# Walking the interface between an antibody Fv and an AsnC family regulator

The starting design is an antibody Fv with no reliably predicted position on its target, an AsnC family transcriptional regulator from Loktanella. Every structure and outcome here reflects how a computational model sees the interface, and none was measured in a laboratory.

Target sequence: MTTCVFVQIRCTPGTTYDVADAIALREIHSELYSTSGDFDLLMKAYVPTDRDVGHFINESVAGIKGIERTLTTLTFKAF

Starting design: VH: QVQLVQSGAEVKKPGSSVKVSCKASGGTFSSGSRSWVRQAPGQGLEWMGGILYVLDITNYAQKFQGRVTITADESTSTAYMELSSLRSEDTAVYYCARILTDYDSRFGLVWGKGTTVTVSS VL: QSVLTQPPSVSAAPGQKVTISCSGSSSNIGKFGVSWYQQLPGTAPKLLIYDNNKRASGIPDRFSGSKSGTSATLGITGLQTGDEADYYCGTREISDGYIIVFGGGTKLTVL

HC and LC mark the binder's heavy and light chains, each numbered sequentially rather than by an antibody scheme. Each candidate is compared with the working design, the best one so far.

## The CDR loops

The first candidate combines HC Tyr103Glu in CDR-H3 with LC Phe32Leu in CDR-L1, and it ranks lower than the start. Both substitutions remove an aromatic ring, but neither design is placed well enough to show what that costs.

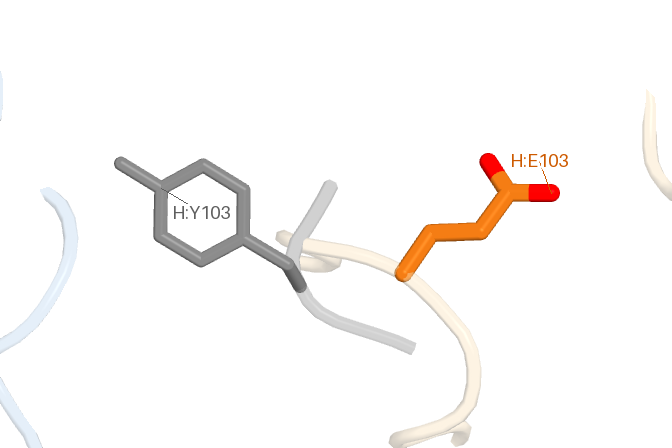
HC Tyr103Glu, with the old binder laid onto the new pose, shows the old side chain in gray and the new in orange; target residues, blue in close-ups, are too distant to draw. Throughout, dashed lines are the polar contacts of just the one model drawn; the description keeps to bonds found in a majority of the models.

HC Arg106Leu in CDR-H3 with LC Lys31Ser in CDR-L1 is predicted to bind worse. Positive charges give way to a hydrophobic side chain and a small polar one, and the binder's position stays unresolved.

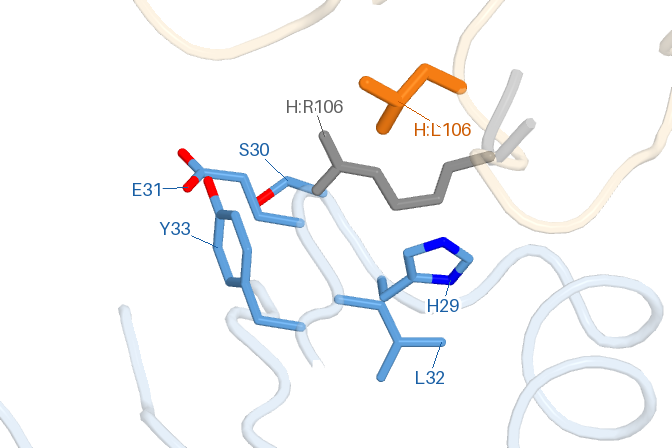
HC Arg106Leu is shown with target residues His29 through Tyr33.

Pairing HC Ser31Asp in CDR-H1 with LC Arg92Asn in CDR-L3 also lowers the ranking. The loops become more negative, but there are no dependable contacts to explain the result.

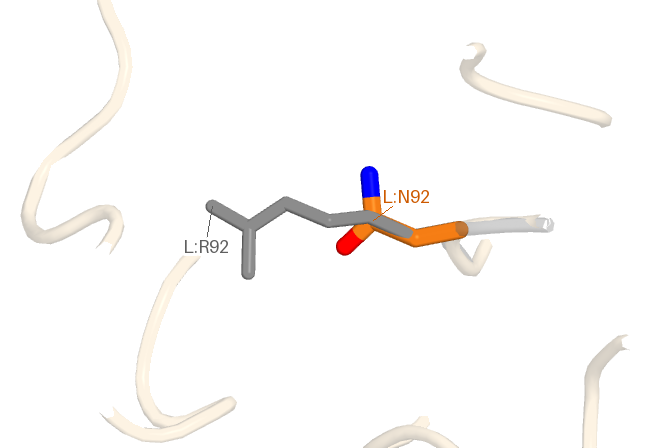
LC Arg92Asn is shown with the old binder laid onto the new pose and no target residue near enough to draw.

With HC Asp102Asn in CDR-H3 and LC Lys31Tyr, the candidate ranks lower. An acid becomes an amide and a lysine becomes aromatic, and the binder still has no clear placement. The start remains the working design.

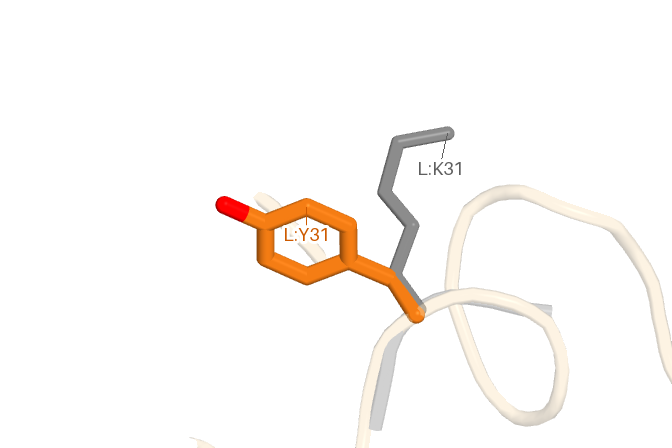
LC Lys31Tyr is shown with the old binder laid onto the new pose and no target residue in range.

## CDR-L3

LC Ile94Val and LC Ser95Thr, neighbours in CDR-L3, together rank far higher. The binder now has a defined place on the target. LC Val94 rests against target Thr2, Tyr46 and Pro48, while the backbone of LC Thr95 hydrogen-bonds to both the backbone and the side chain of target Thr49, a loop residue.

The chemical changes are small: valine is one carbon shorter than isoleucine, and threonine adds a methyl group to serine. Plausibly the shorter side chain lets the loop approach, while the branched threonine steadies the backbone for hydrogen bonding. Neither can be credited alone, and both enter the working design.

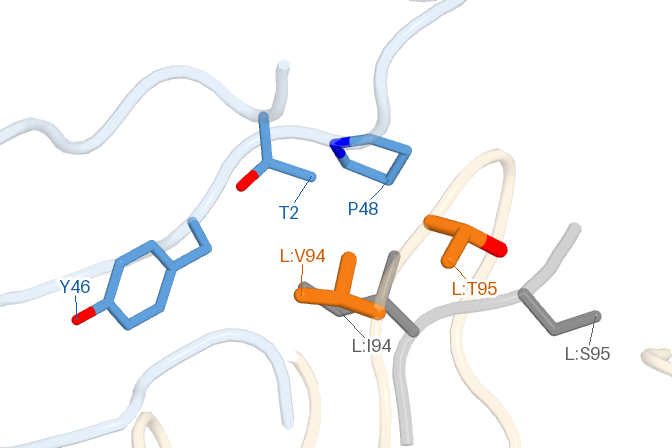
LC Ile94Val and LC Ser95Thr are shown with target Thr2, Tyr46 and Pro48.

## Around the target's Glu27 loop

The candidate carrying HC Tyr103His and LC Arg92Ile is predicted to bind far worse. In the working design, HC Tyr103 lies against Tyr17 and Asp21 on a target helix, and LC Arg92 hydrogen-bonds to the backbone of target Glu27. Histidine offers a smaller ring, and an isoleucine side chain cannot donate a hydrogen bond. Either change could explain why the binder is no longer reliably placed.

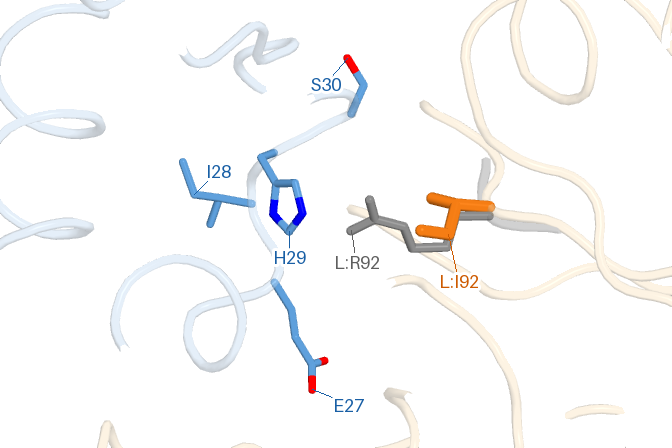
LC Arg92Ile, laid onto the earlier design's pose, is shown with target Glu27, Ile28, His29 and Ser30.

HC Arg106Ile with LC Lys31Gln ranks far lower. HC Arg106 had leaned on target His29 and Ser30, and LC Lys31 on Tyr46 in a target strand; now the whole arrangement is uncertain. Lysine's long chain and positive charge can suit an aromatic ring, and branched isoleucine may fit CDR-H3 poorly, but the effects cannot be separated.

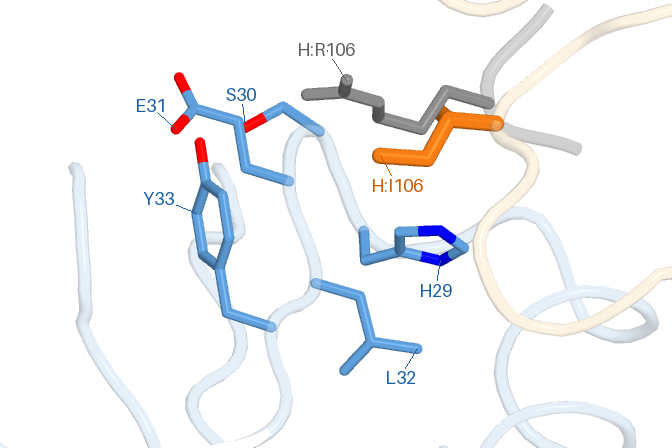
HC Arg106Ile is shown beside target residues His29 through Tyr33.

In CDR-H1, HC Ser31Thr and HC Ser33Asp send the ranking far lower. HC Ser31 only grazes target Leu25, whereas HC Ser33 hydrogen-bonds to target Glu27 through both its backbone and its hydroxyl. Aspartate would replace that hydroxyl donor with a negative charge beside another. This is a likely reason the candidate loses its defined position, although the threonine may contribute.

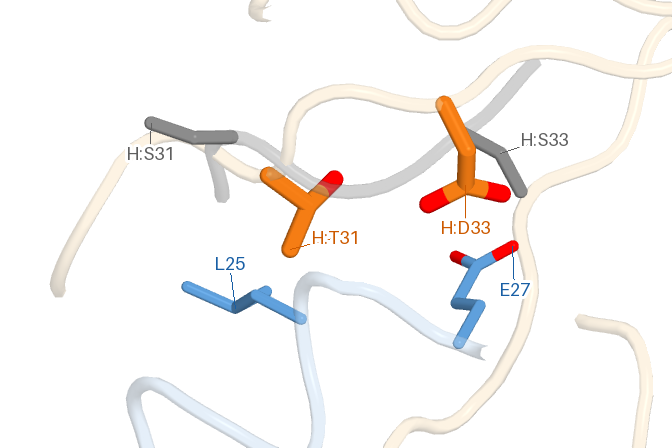
HC Ser33Asp and HC Ser31Thr, laid onto the earlier design's pose, are shown with target Leu25 and Glu27.

## CDR-H3 and the light chain around target Tyr46

HC Tyr103His returns alongside LC Thr95Phe, and predicted binding is far worse. With no trustworthy placement, neither the ring's contact with target Tyr17 and Asp21 nor the bonds to target Thr49 can be traced. Those bonds use the binder's backbone, but a bulky phenylalanine could still disturb them by reshaping the loop. Both candidates with HC His103 fare badly, which casts suspicion on it without isolating it.

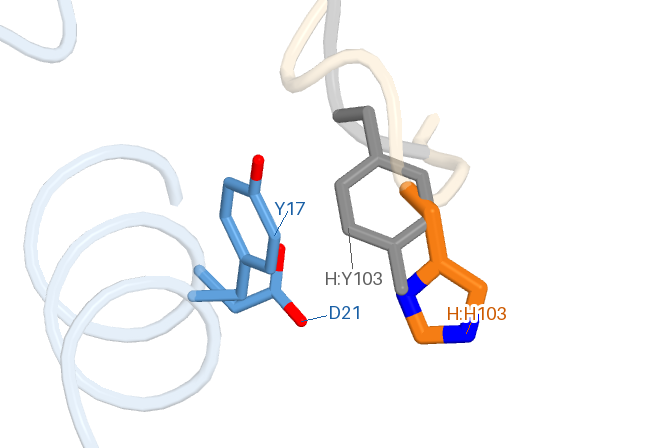
HC Tyr103His, laid onto the earlier design's pose, is shown with target Tyr17 and Asp21.

Combining HC Thr101Ser in CDR-H3 with LC Lys31Asp gives a candidate that ranks lower. HC Thr101 sits against target Leu25, while serine, lacking the methyl group, only brushes Leu25 and Asp21. LC Asp31 keeps the contact with target Tyr46 and adds a hydrogen bond to it. Elsewhere, HC Leu52 parts from target Arg26, and HC Arg106 from target His29. The new hydrogen bond apparently does not make up for looser packing.

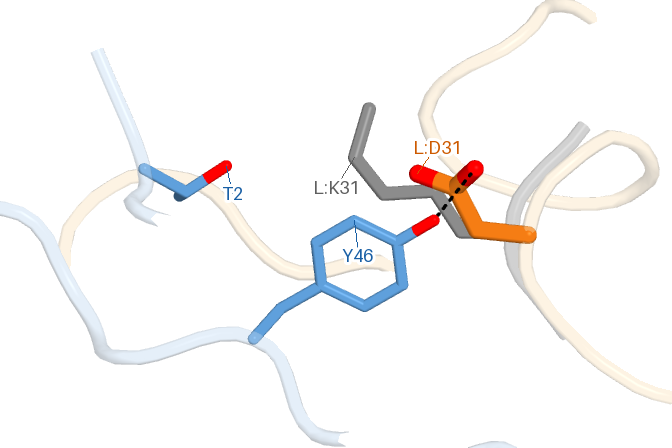
LC Lys31Asp is shown with target Thr2 and Tyr46.

HC Arg106Gly plus LC Val94Phe ranks far lower. Glycine removes the side chain that met target His29 and Ser30 and makes CDR-H3 more flexible. Phenylalanine puts a large ring where valine fitted among target Thr2, Tyr46 and Pro48. The binder's placement becomes uncertain, as it was with isoleucine at LC 94, which is consistent with limited room there.

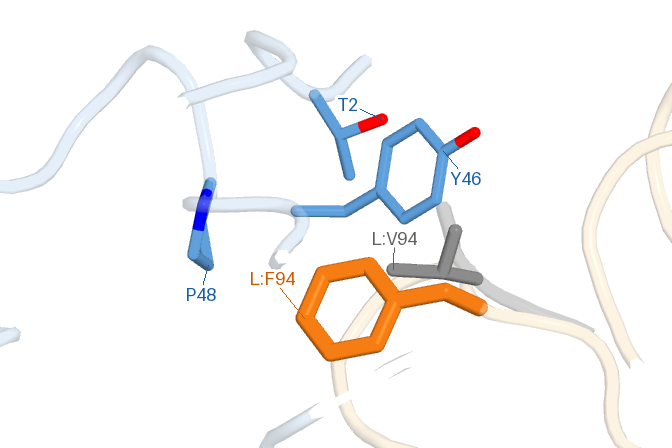
LC Val94Phe is shown with target Thr2, Tyr46 and Pro48.

Within CDR-H3, HC Asp102Ser and HC Arg106Pro are together predicted to bind better. HC Asp102 had no consistent target partner, and serine now lightly touches target Ala24. Proline keeps the contact with target His29 but gives up Ser30, so contacts alone hardly explain the gain. Proline may hold the loop in a useful shape, and removing the aspartate may help near a helix bearing target Asp21. Both substitutions join the working design.

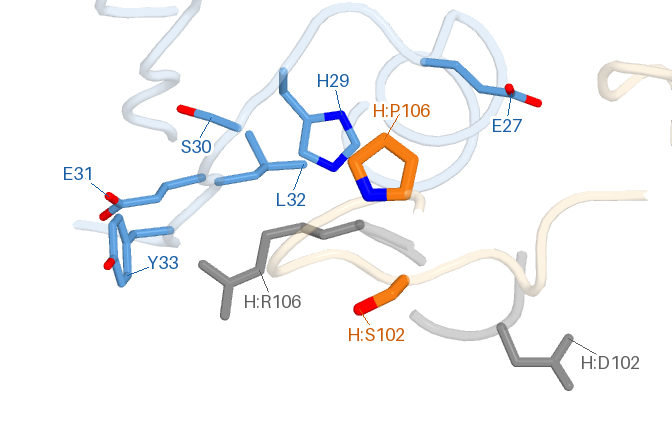
HC Arg106Pro and HC Asp102Ser are shown with target Glu27 and His29 through Tyr33.

Next come HC Pro106Glu and LC Lys31Ser, which rank far lower than the updated working design. Glutamate loses proline's contact with target His29 and finds no lasting replacement. LC Ser31 stays against target Tyr46 and gains a hydrogen bond to it.

The binder also shifts. HC Leu55 moves from target Arg26 to Phe56 and Glu59, and HC Arg98 gains a hydrogen bond to the backbone of target Leu25. Meanwhile HC Ile99 leaves target Glu27, and LC Val94 leaves target Thr2. Once again, an added bond to Tyr46 accompanies lost packing elsewhere, so a substitution has to be judged across the whole interface.

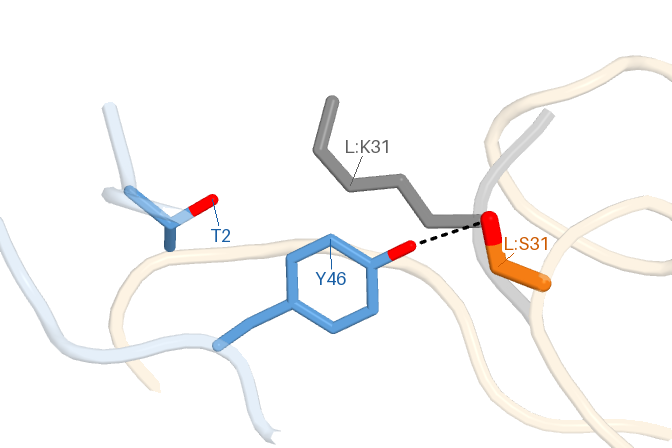
LC Lys31Ser is shown with target Thr2 and Tyr46.

## CDR-L3 and CDR-H1 at the target's loops

LC Arg92Lys and LC Ile100Leu, both in CDR-L3, rank higher and are carried forward. Lysine preserves arginine's positive charge and its hydrogen bond to the backbone of target Glu27. Neither residue at LC 100 makes a persistent target contact. The contacts therefore leave the gain unexplained, though a subtle change in loop fit is possible.

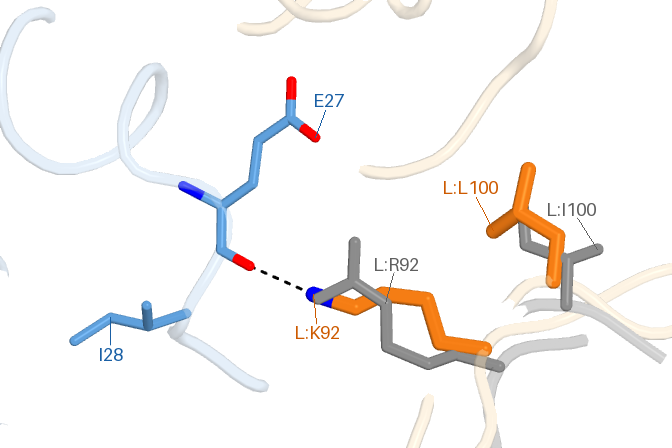
LC Arg92Lys and LC Ile100Leu are shown with target Glu27 and Ile28.

With HC Gly32Phe in CDR-H1 and LC Thr95Gln, the candidate is predicted to bind far worse. HC Gly32 had just skimmed target Leu25 and Glu27, and a ring there could crowd the neighbouring HC Ser33. Glutamine removes the branching that may steady the backbone of LC 95 against target Thr49. Either could account for the binder losing its defined position, and neither is kept.

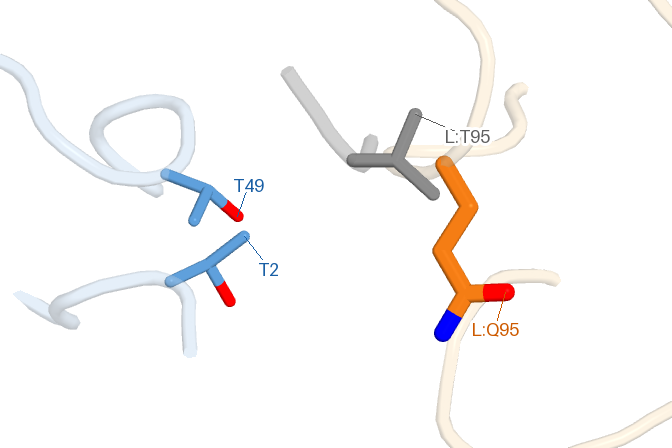
LC Thr95Gln, laid onto the earlier design's pose, is shown with target Thr2 and Thr49.

## The whole interface

The best design overall carries HC Asp102Ser and Arg106Pro with LC Arg92Lys, Ile94Val, Ser95Thr and Ile100Leu. It ranks far higher than the start, and its interface is predicted with moderate confidence.

Final design: VH: QVQLVQSGAEVKKPGSSVKVSCKASGGTFSSGSRSWVRQAPGQGLEWMGGILYVLDITNYAQKFQGRVTITADESTSTAYMELSSLRSEDTAVYYCARILTSYDSPFGLVWGKGTTVTVSS VL: QSVLTQPPSVSAAPGQKVTISCSGSSSNIGKFGVSWYQQLPGTAPKLLIYDNNKRASGIPDRFSGSKSGTSATLGITGLQTGDEADYYCGTKEVTDGYILVFGGGTKLTVL

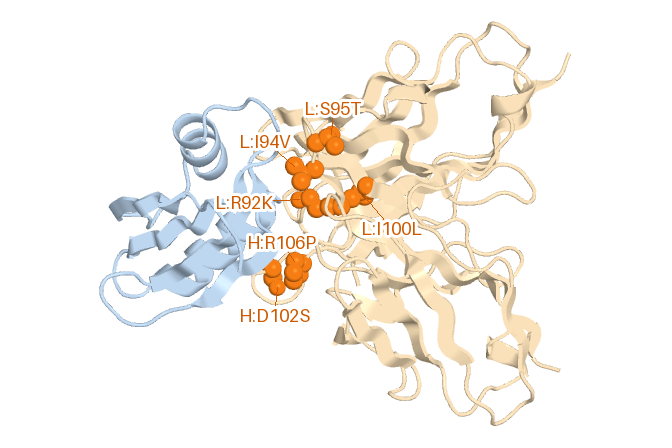
The final complex shows the target in pale blue and the binder in pale orange, with side chains that differ from the start as orange spheres.

The predictions favor a binder that offers hydrogen-bond donors to target Glu27: a serine at HC 33 for its side chain, and a long, positive residue at LC 92 for its backbone. Hydrophobic HC Leu52, Val54, Leu55 and Ile99 cover the patch around target Arg26 and Glu27. Along the adjoining helix, HC Thr101 meets target Ala24 and Leu25, and aromatic HC Tyr103 spans Tyr17, Ala20 and Asp21. HC Phe107 covers target His29 and Ser30, and the best ranked CDR-H3 has serine at 102 and proline at 106.

Around target Tyr46 to Thr49, the predictions favor compact, branched residues, with valine at LC 94 for packing and threonine at LC 95 where the backbones pair. LC Lys31 and Phe32 lie against target Tyr46, while LC Tyr98 bonds to its backbone and contacts target Ile28, Pro48 and Phe56.

Because substitutions came in pairs, the warnings are inferences. The predictions disfavor bulky residues at HC 32, LC 94 and LC 95, acids at HC 33 and HC 106, losing the tyrosine at HC 103 or the donor at LC 92, and giving up packing for an extra hydrogen bond to target Tyr46.